The starting design was a 65-residue minibinder that sat against a thioesterase family protein from Bradyrhizobium, pairing one of its strands with the target's N-terminal strand and laying its sheet over a neighboring helix. All structures here are models, so every effect on binding is a prediction, not a measurement.

Target sequence: MLSAQATFCAPQPGPRHAVSFAPPEDPKSLPDLTMIPDALMAQLRPLGPYSPQIKPSMDFRIPEIEHQLSAATAGPCLRFWIRCRQPLAAGSRAQAAVFAYLSDWWLNFSSVGGHLRDLQSRTPLYLSSLNHCIWFHRAFSPDAWMHVATESPSSNGGRGLSVAHVHDRDGTMLATSIQETLMVHPDARA

Starting binder sequence: MALVFVSDDGKVVVLDVDEEELKDPDALIAAADLEPGKSYRVTVIDLDGEHADNPNIRTYDITVT

The two are predicted to dock like this:
Amino acid sequence: MLSAQATFCAPQPGPRHAVSFAPPEDPKSLPDLTMIPDALMAQLRPLGPYSPQIKPSMDFRIPEIEHQLSAATAGPCLRFWIRCRQPLAAGSRAQAAVFAYLSDWWLNFSSVGGHLRDLQSRTPLYLSSLNHCIWFHRAFSPDAWMHVATESPSSNGGRGLSVAHVHDRDGTMLATSIQETLMVHPDARA
Amino acid sequence: MALVFVSDDGKVVVLDVDEEELKDPDALIAAADLEPGKSYRVTVIDLDGEHADNPNIRTYDITVT
Repeated sequence: MLSAQATFCAPQPGPRHAVSFAPPEDPKSLPDLTMIPDALMAQLRPLGPYSPQIKPSMDFRIPEIEHQLSAATAGPCLRFWIRCRQPLAAGSRAQAAVFAYLSDWWLNFSSVGGHLRDLQSRTPLYLSSLNHCIWFHRAFSPDAWMHVATESPSSNGGRGLSVAHVHDRDGTMLATSIQETLMVHPDARA
Repeated sequence: MALVFVSDDGKVVVLDVDEEELKDPDALIAAADLEPGKSYRVTVIDLDGEHADNPNIRTYDITVT
């Protein structure tokens, strides 16, 4: 279960700025979960919930997978492309609902990825989302490609925070998501 | 598949469900901890279809009693 709070933006005139967008690339040319080498996926085992389950209606692509997902090089960040393969009607409440569903995908990796090397010899972490917030900066359809840049400013005391900035292919900022994640060793005492 | 409940004031709840769980709406309302007297738009998202190019996405309105 994911419980979240969303904020929707009604357009009003005002000053504008946005976080910088990642360099242009064709998301269709990037590897999906089926193309991640088994040896690399095995390094993700300590994270438990990152099973490579493919959702046929979700298109999920990861640039630079060796650098981003390897225990040797992973940091408190992850960027990827995602979309729903099904066309969605413009202005539909389904658009916000579909994005809310997608917004949880791999968001908390940024809270744990920088620990991946040290976790290789340990029992997998217990991970659970505690808080999730979504700011919709404008109306958009999640059936178009969205670049998601995630980073974690802190993990401490069994909790990590992950922040996602979401852009379309043109560099328009669409949404911001933030999640607090419980991330504890199941065999450890505080 | 997933159920996404969205209220007018921005509360969002996402449940991963199977076909059997969809048959008991009162259990879903309880599992989502939906507030009595409040209205939600419910979106059913079936992203697990074999031919993903045309998944089922359906929307309903409910009021919790």

In the binder's second strand, Gly10, Val12 and Val14 formed backbone hydrogen bonds with target Ala6, Ala4 and Leu2. Binder Ala2, Val4, Arg41, Thr43 and Ile45 covered the target helix from Arg93 to Tyr101, and binder Asp8 formed a salt bridge with Arg93. Farther along, binder Leu47 and Asp48 met the target loop around Lys55 and Ser57, while binder Ile57 rested on target Gln86, Leu88 and Val98. All substitutions below are in the binder.

## Mutant 1: I29L

I29L ranked lower than the starting design. Ile29, in the second helix, had no lasting contact with the target, yet the leucine mutant could not be placed reliably. The contacts did not explain this, and the starting design was kept.

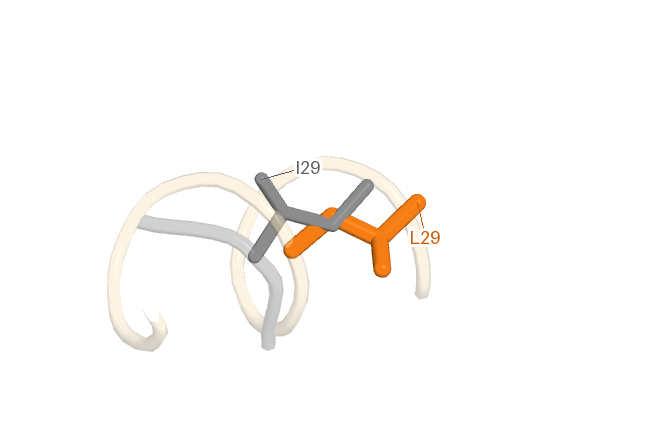
Close-up of I29L, with no target residue near enough to draw; in the close-ups, old side chains are gray, new ones orange and target residues blue. Each close-up shows one of several predicted models, with close polar atoms joined by dashes; the text counts only contacts that most of the models share.

## Mutant 2: D48K/A52N/P55K

D48K/A52N/P55K was a poorer predicted binder than the starting design and was dropped. All three positions lay in a loop, where Asp48 had formed a salt bridge with target Lys55, Ala52 had made no regular contact and Pro55 had grazed target Gln86. The mutant's placement was uncertain. A lysine facing Lys55 may have turned attraction into repulsion, although the other substitutions could also have contributed.

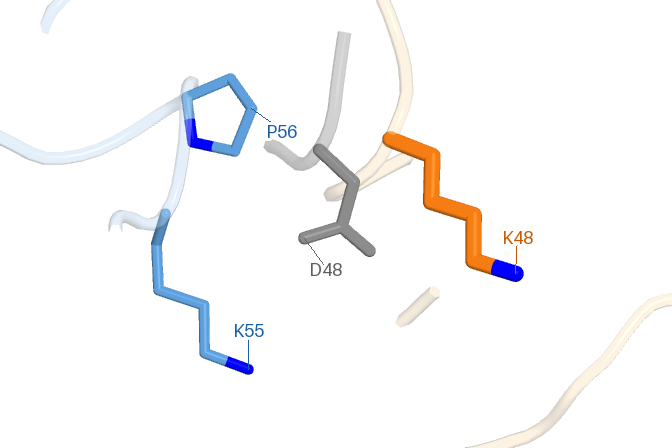
D48K beside target Lys55 and Pro56.

## Mutant 3: V6M

V6M was predicted to strengthen binding greatly and became the best design so far. Val6, in the first strand, had only just reached target Phe8. Methionine packed against both Phe8 and Ala96, and binder Thr59 gained contact with target Ala94. The longer, flexible side chain probably filled nonpolar space between the target's strand and helix that valine had left open.

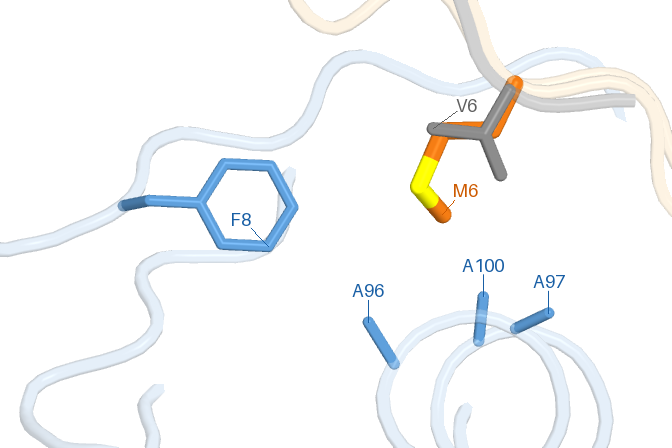
V6M with target Phe8, Ala96, Ala97 and Ala100.

## Mutant 4: D9N/A31E/L47Y/D53M

D9N/A31E/L47Y/D53M ranked far below the V6M design, which was retained. Asp9 had hydrogen-bonded to target Gln5 through the backbone, Ala31 had brushed target Met1, and Asp53 had made no stable contact. Leu47 had been the most involved, lying against target Lys55, Ser57, Met58 and Tyr101. No dependable model of the complex emerged, so the loss could not be traced to any one substitution.

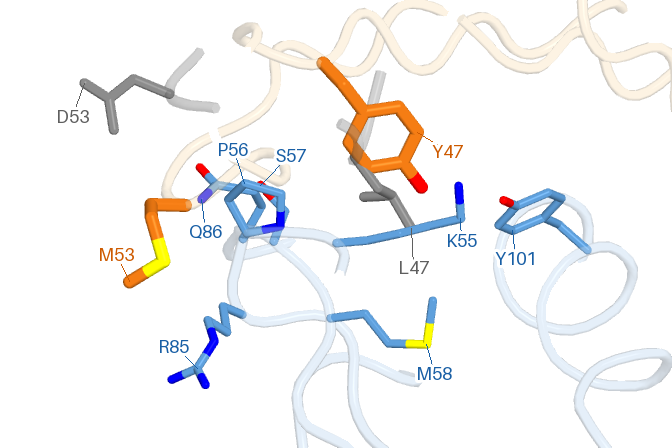
L47Y and D53M laid onto the earlier design's pose, near target Lys55 to Met58, Arg85, Gln86 and Tyr101.

## Mutant 5: D9S/R41F/L47E/N56Y

D9S/R41F/L47E/N56Y was predicted to bind more tightly than the V6M design and replaced it as the best design so far. Ser9 preserved the backbone hydrogen bond to target Gln5. In the third strand, Arg41 had put a positive charge next to target Arg93, whereas phenylalanine removed that likely repulsion and covered Arg93, Ala94 and Ala97.

Glu47 gave up leucine's contact with target Met58 and its backbone pairing with Ser57, but formed hydrogen bonds to Ser57 and Tyr101. Where Asn56 had only skimmed target Gln86, Tyr56 made a backbone hydrogen bond to it and leaned on Pro56. Some nonpolar contacts shifted elsewhere, and no single substitution could be credited with the gain.

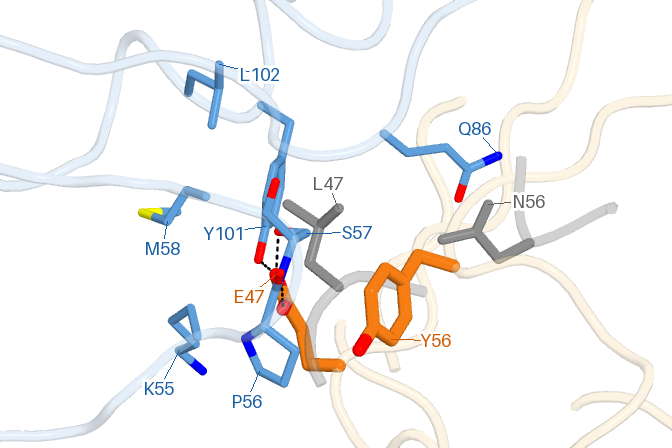
L47E and N56Y with target Lys55 to Met58, Gln86, Tyr101 and Leu102.

## Mutant 6: E47F

E47F was computed to be unfavorable relative to the best design so far, and Glu47 stayed. Phenylalanine reached target Met58, Cys84 and Leu102 and restored the backbone pairing with Ser57, while the salt bridge from binder Asp48 to target Lys55 returned. However, glutamate's hydrogen bonds to Ser57 and Tyr101 disappeared, and binder Tyr56 left target Pro56. Those polar bonds appeared to be worth more here than the extra nonpolar contact.

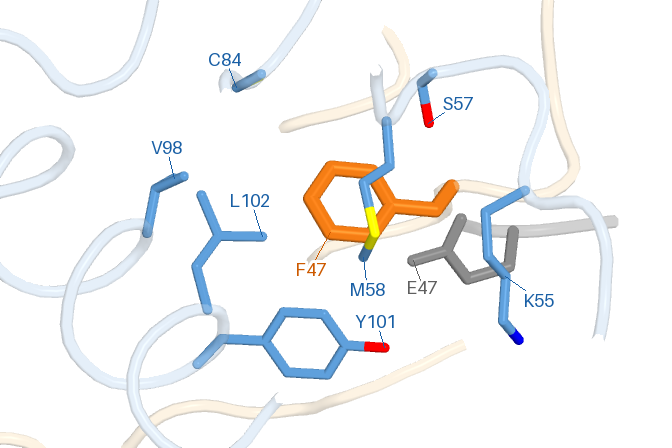
E47F among target Lys55, Ser57, Met58, Cys84, Val98, Tyr101 and Leu102.

## Mutant 7: K11Q/V14I/E47F

K11Q/V14I/E47F ranked about level with the best design so far and was not adopted. Phe47 made the same exchange of contacts as it had alone. In the second strand, Gln11 stayed at the fringe of target Ala4 and Gln5, like the lysine before it, while Ile14 kept valine's contacts with target Leu2 and also reached Tyr101. Together these two substitutions apparently offset the cost of E47F, perhaps through that longer reach.

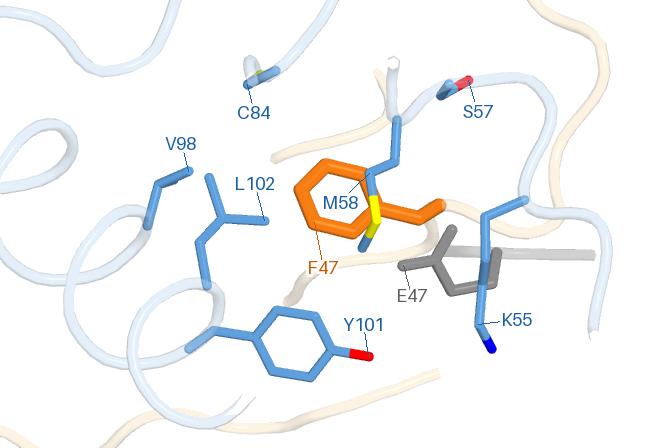
E47F in the triple mutant, with target Lys55, Ser57, Met58, Cys84, Tyr101 and Leu102.

## Mutant 8: K11Q/V14M/Y56L

K11Q/V14M/Y56L was a better predicted binder and took over as the best design so far. Gln11 again remained peripheral. Met14 held the backbone pairing with target Leu2 and extended to Ala100 and Tyr101, linking the target's strand and helix much as Met6 did. Leu56 kept tyrosine's contact with target Pro56 and its backbone bond to Gln86, and added packing against Ser57 and Gln86. Either nonpolar substitution could have helped, but neither was tested alone.

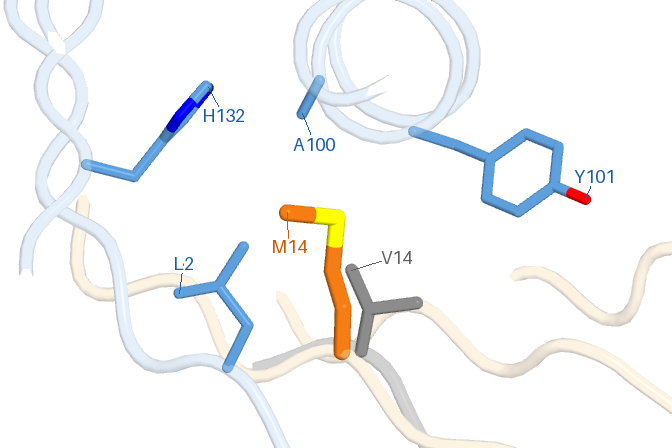
V14M with target Leu2, Ala100, Tyr101 and His132.

## Mutant 9: V4Y/V12S/A32W/P55H

V4Y/V12S/A32W/P55H was predicted to bind much more weakly than the best design so far and was discarded. Tyr4 added target Ala100 to valine's contact with Ala97, but Ser12 lost the backbone pairing with target Ala4 and most of the packing there. The bonds from binder Ser9 and Gly10 to target Gln5 also vanished. Trp32 and His55 offered little or no contact. The paired strands seemed to have loosened, possibly because serine favors a strand less than valine does, or because tyrosine crowded the interface.

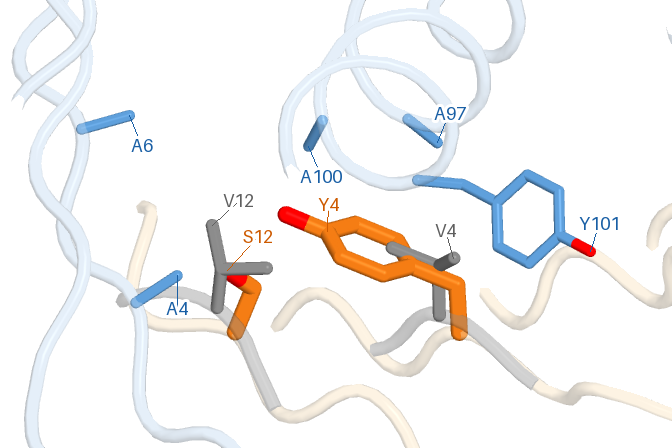
V12S and V4Y near target Ala4, Ala6, Ala97, Ala100 and Tyr101.

## Mutant 10: M14W/I45W/P55T

M14W/I45W/P55T ranked lower, leaving the best design so far unchanged. Trp14 added target Ala4 and His132 to methionine's contacts, Trp45 touched Val98 as well as Tyr101, and Thr55 remained marginal. Meanwhile, binder Ala2, Val4 and Glu47 lost their contacts with target Tyr101, Ala97 and Lys55, respectively. Despite some new contacts elsewhere, the bulky rings may have pushed their neighbors out of place.

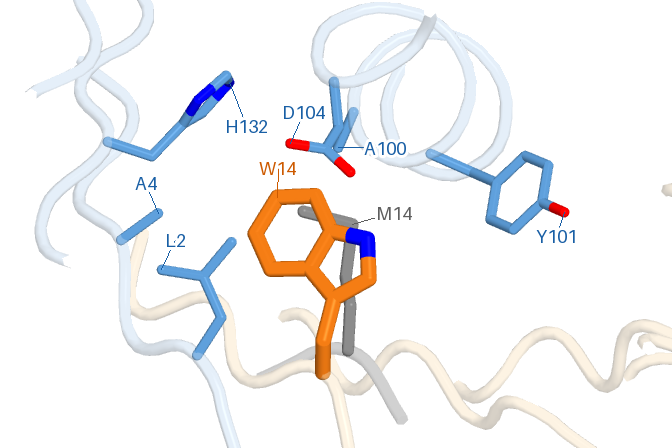
M14W with target Leu2, Ala4, Ala100, Tyr101, Asp104 and His132.

## Mutant 11: V4I/M6I/F41W/H51I

V4I/M6I/F41W/H51I was computed to be strongly unfavorable against the best design so far and was rejected. Ile4, Ile6 and Trp41 retained their predecessors' partners, with Ile6 also touching target Ala97. Ile51 lay against target Ala94 and Val98, whereas histidine had grazed Pro56. Binder Glu47, though unchanged, lost its contact with target Pro56 and its hydrogen bonds to Ser57. A shift of the binder loop may have been responsible, or the branched Ile6 may have fitted less well than methionine.

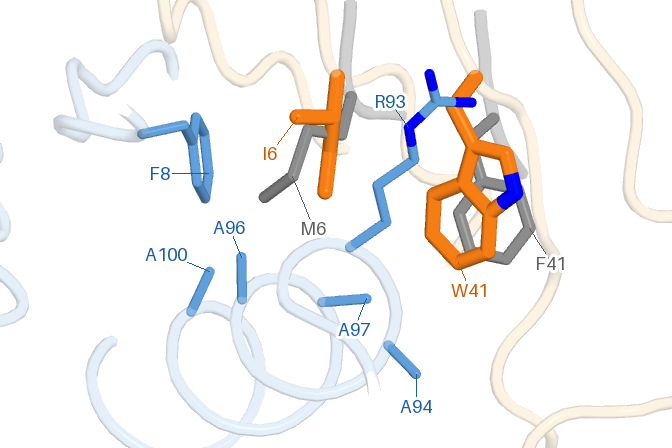
M6I and F41W with target Phe8, Arg93, Ala94, Ala96, Ala97 and Ala100.

## Mutant 12: F41D/I45T/I57K/D61R

F41D/I45T/I57K/D61R was a far poorer predicted binder than the best design so far and was set aside. Its position on the target was unresolved. Phe41, Ile45 and Ile57 had all supplied nonpolar cover for the target helix, and each became polar or charged. In the fourth strand, Asp61 had formed a salt bridge with target Arg93, which arginine would be expected to repel. Any of these changes could have contributed.

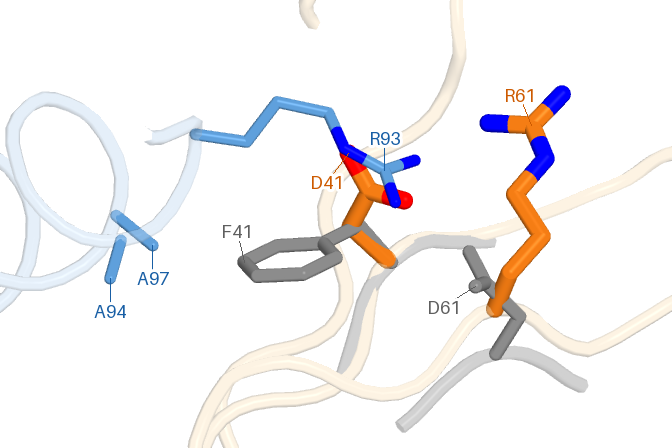
F41D and D61R laid onto the earlier design's pose, beside target Arg93, Ala94 and Ala97.

## Mutant 13: V4E/G10A/L56I/D61Y

With V4E/G10A/L56I/D61Y, binding was predicted to weaken sharply, so the best design so far stood. No trustworthy placement was found, leaving the causes speculative. Glu4 introduced a charge where valine had met target Ala97, and Tyr61 could not keep the salt bridge to Arg93. Ala10 added a methyl group where glycine had bonded to target Gln5 and Ala6, while Ile56 altered the shape presented to the target loops.

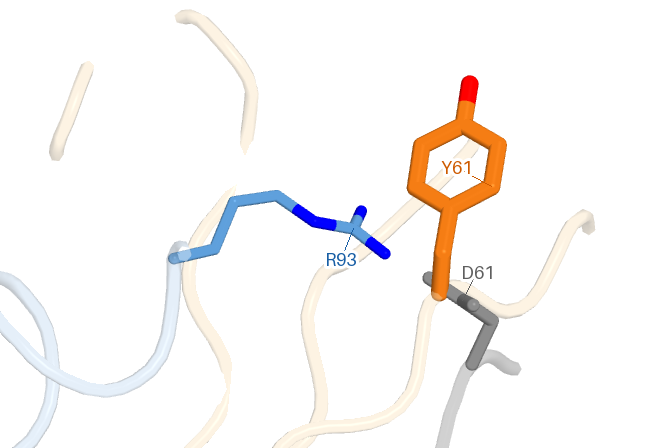
D61Y laid onto the earlier design's pose, next to target Arg93.

## Mutant 14: Q11L

Q11L ranked below the best design so far, and glutamine was retained. Like glutamine, leucine made only glancing contact with target Ala4 and Gln5. Target Ala97 lost binder Phe41 as a partner and gained Met6. These small shifts did not clearly explain the result, although a nonpolar side chain had little to bury itself against here.

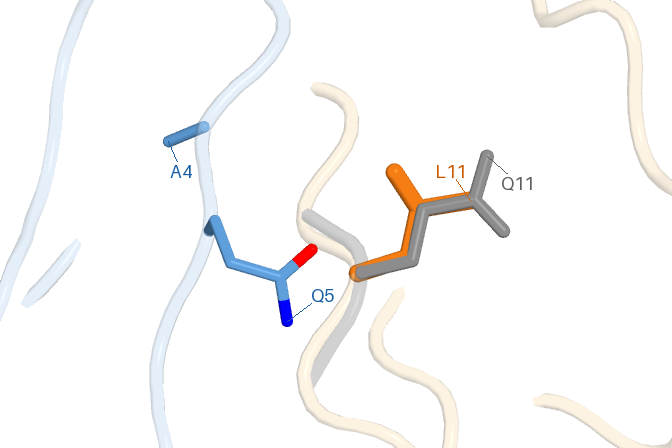
Q11L beside target Ala4 and Gln5.

## Mutant 15: V4Y/S9E/I57L

V4Y/S9E/I57L was predicted to bind far more weakly than the best design so far and was not kept. Leu57 preserved isoleucine's packing and added a backbone bond to target Gln86, but Glu9 lost serine's bond to Gln5. Tyr4 contacted target Ala100 and Tyr101 instead of Ala97, while binder Met14 lost both Ala100 and Tyr101, and Ala2 lost Tyr101. The ring appeared to compete with its neighbors for the same surface, though its effect was not isolated.

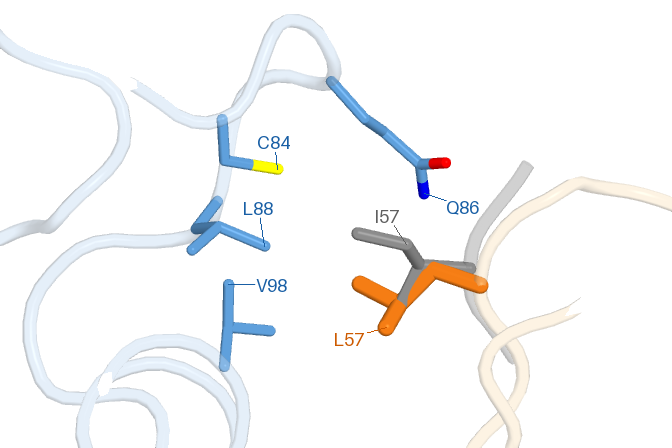
I57L with target Cys84, Gln86, Leu88 and Val98.

## What the target favored

The best design overall was mutant 8, which carried V6M/D9S/K11Q/V14M/R41F/L47E/N56L relative to the start. It was a far better predicted binder than the starting design, and its interface was modeled with confidence.

Final binder sequence: MALVFMSDSGQVVMLDVDEEELKDPDALIAAADLEPGKSYFVTVIDEDGEHADNPLIRTYDITVT

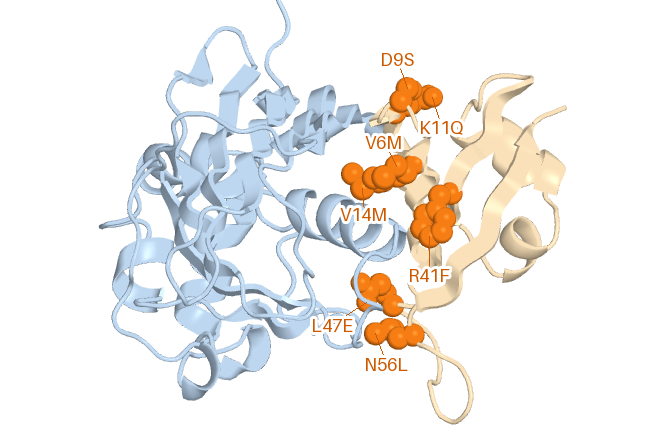
The whole final complex, with the target in pale blue, the binder in pale orange and side chains that differ from the start as orange spheres.

The predictions favored intact strand pairing from binder Gly10, Val12 and Met14 to the target's N-terminal strand, with flexible nonpolar side chains at binder positions 6 and 14 reaching across to the target helix. Methionine at position 6, against target Phe8 and Ala96, had the clearest individual support. The favored cover for that helix was nonpolar, from binder Val4, Phe41, Ile45 and Ile57, with the acidic Asp61 beside target Arg93. At the loop end, the models preferred Glu47, hydrogen-bonded to target Ser57 and Tyr101, and a leucine at position 56 against target Pro56 and Gln86.

The predictions argued directly against phenylalanine at binder position 47 and leucine at positions 11 and 29. More tentatively, because the evidence came from combined substitutions, they disfavored large rings at positions 4, 14 and 45, polar replacements in the nonpolar face, and positive charges facing target Lys55 or Arg93. Added contact was a poor guide to predicted binding when it came at the expense of existing hydrogen bonds or a neighbor's packing.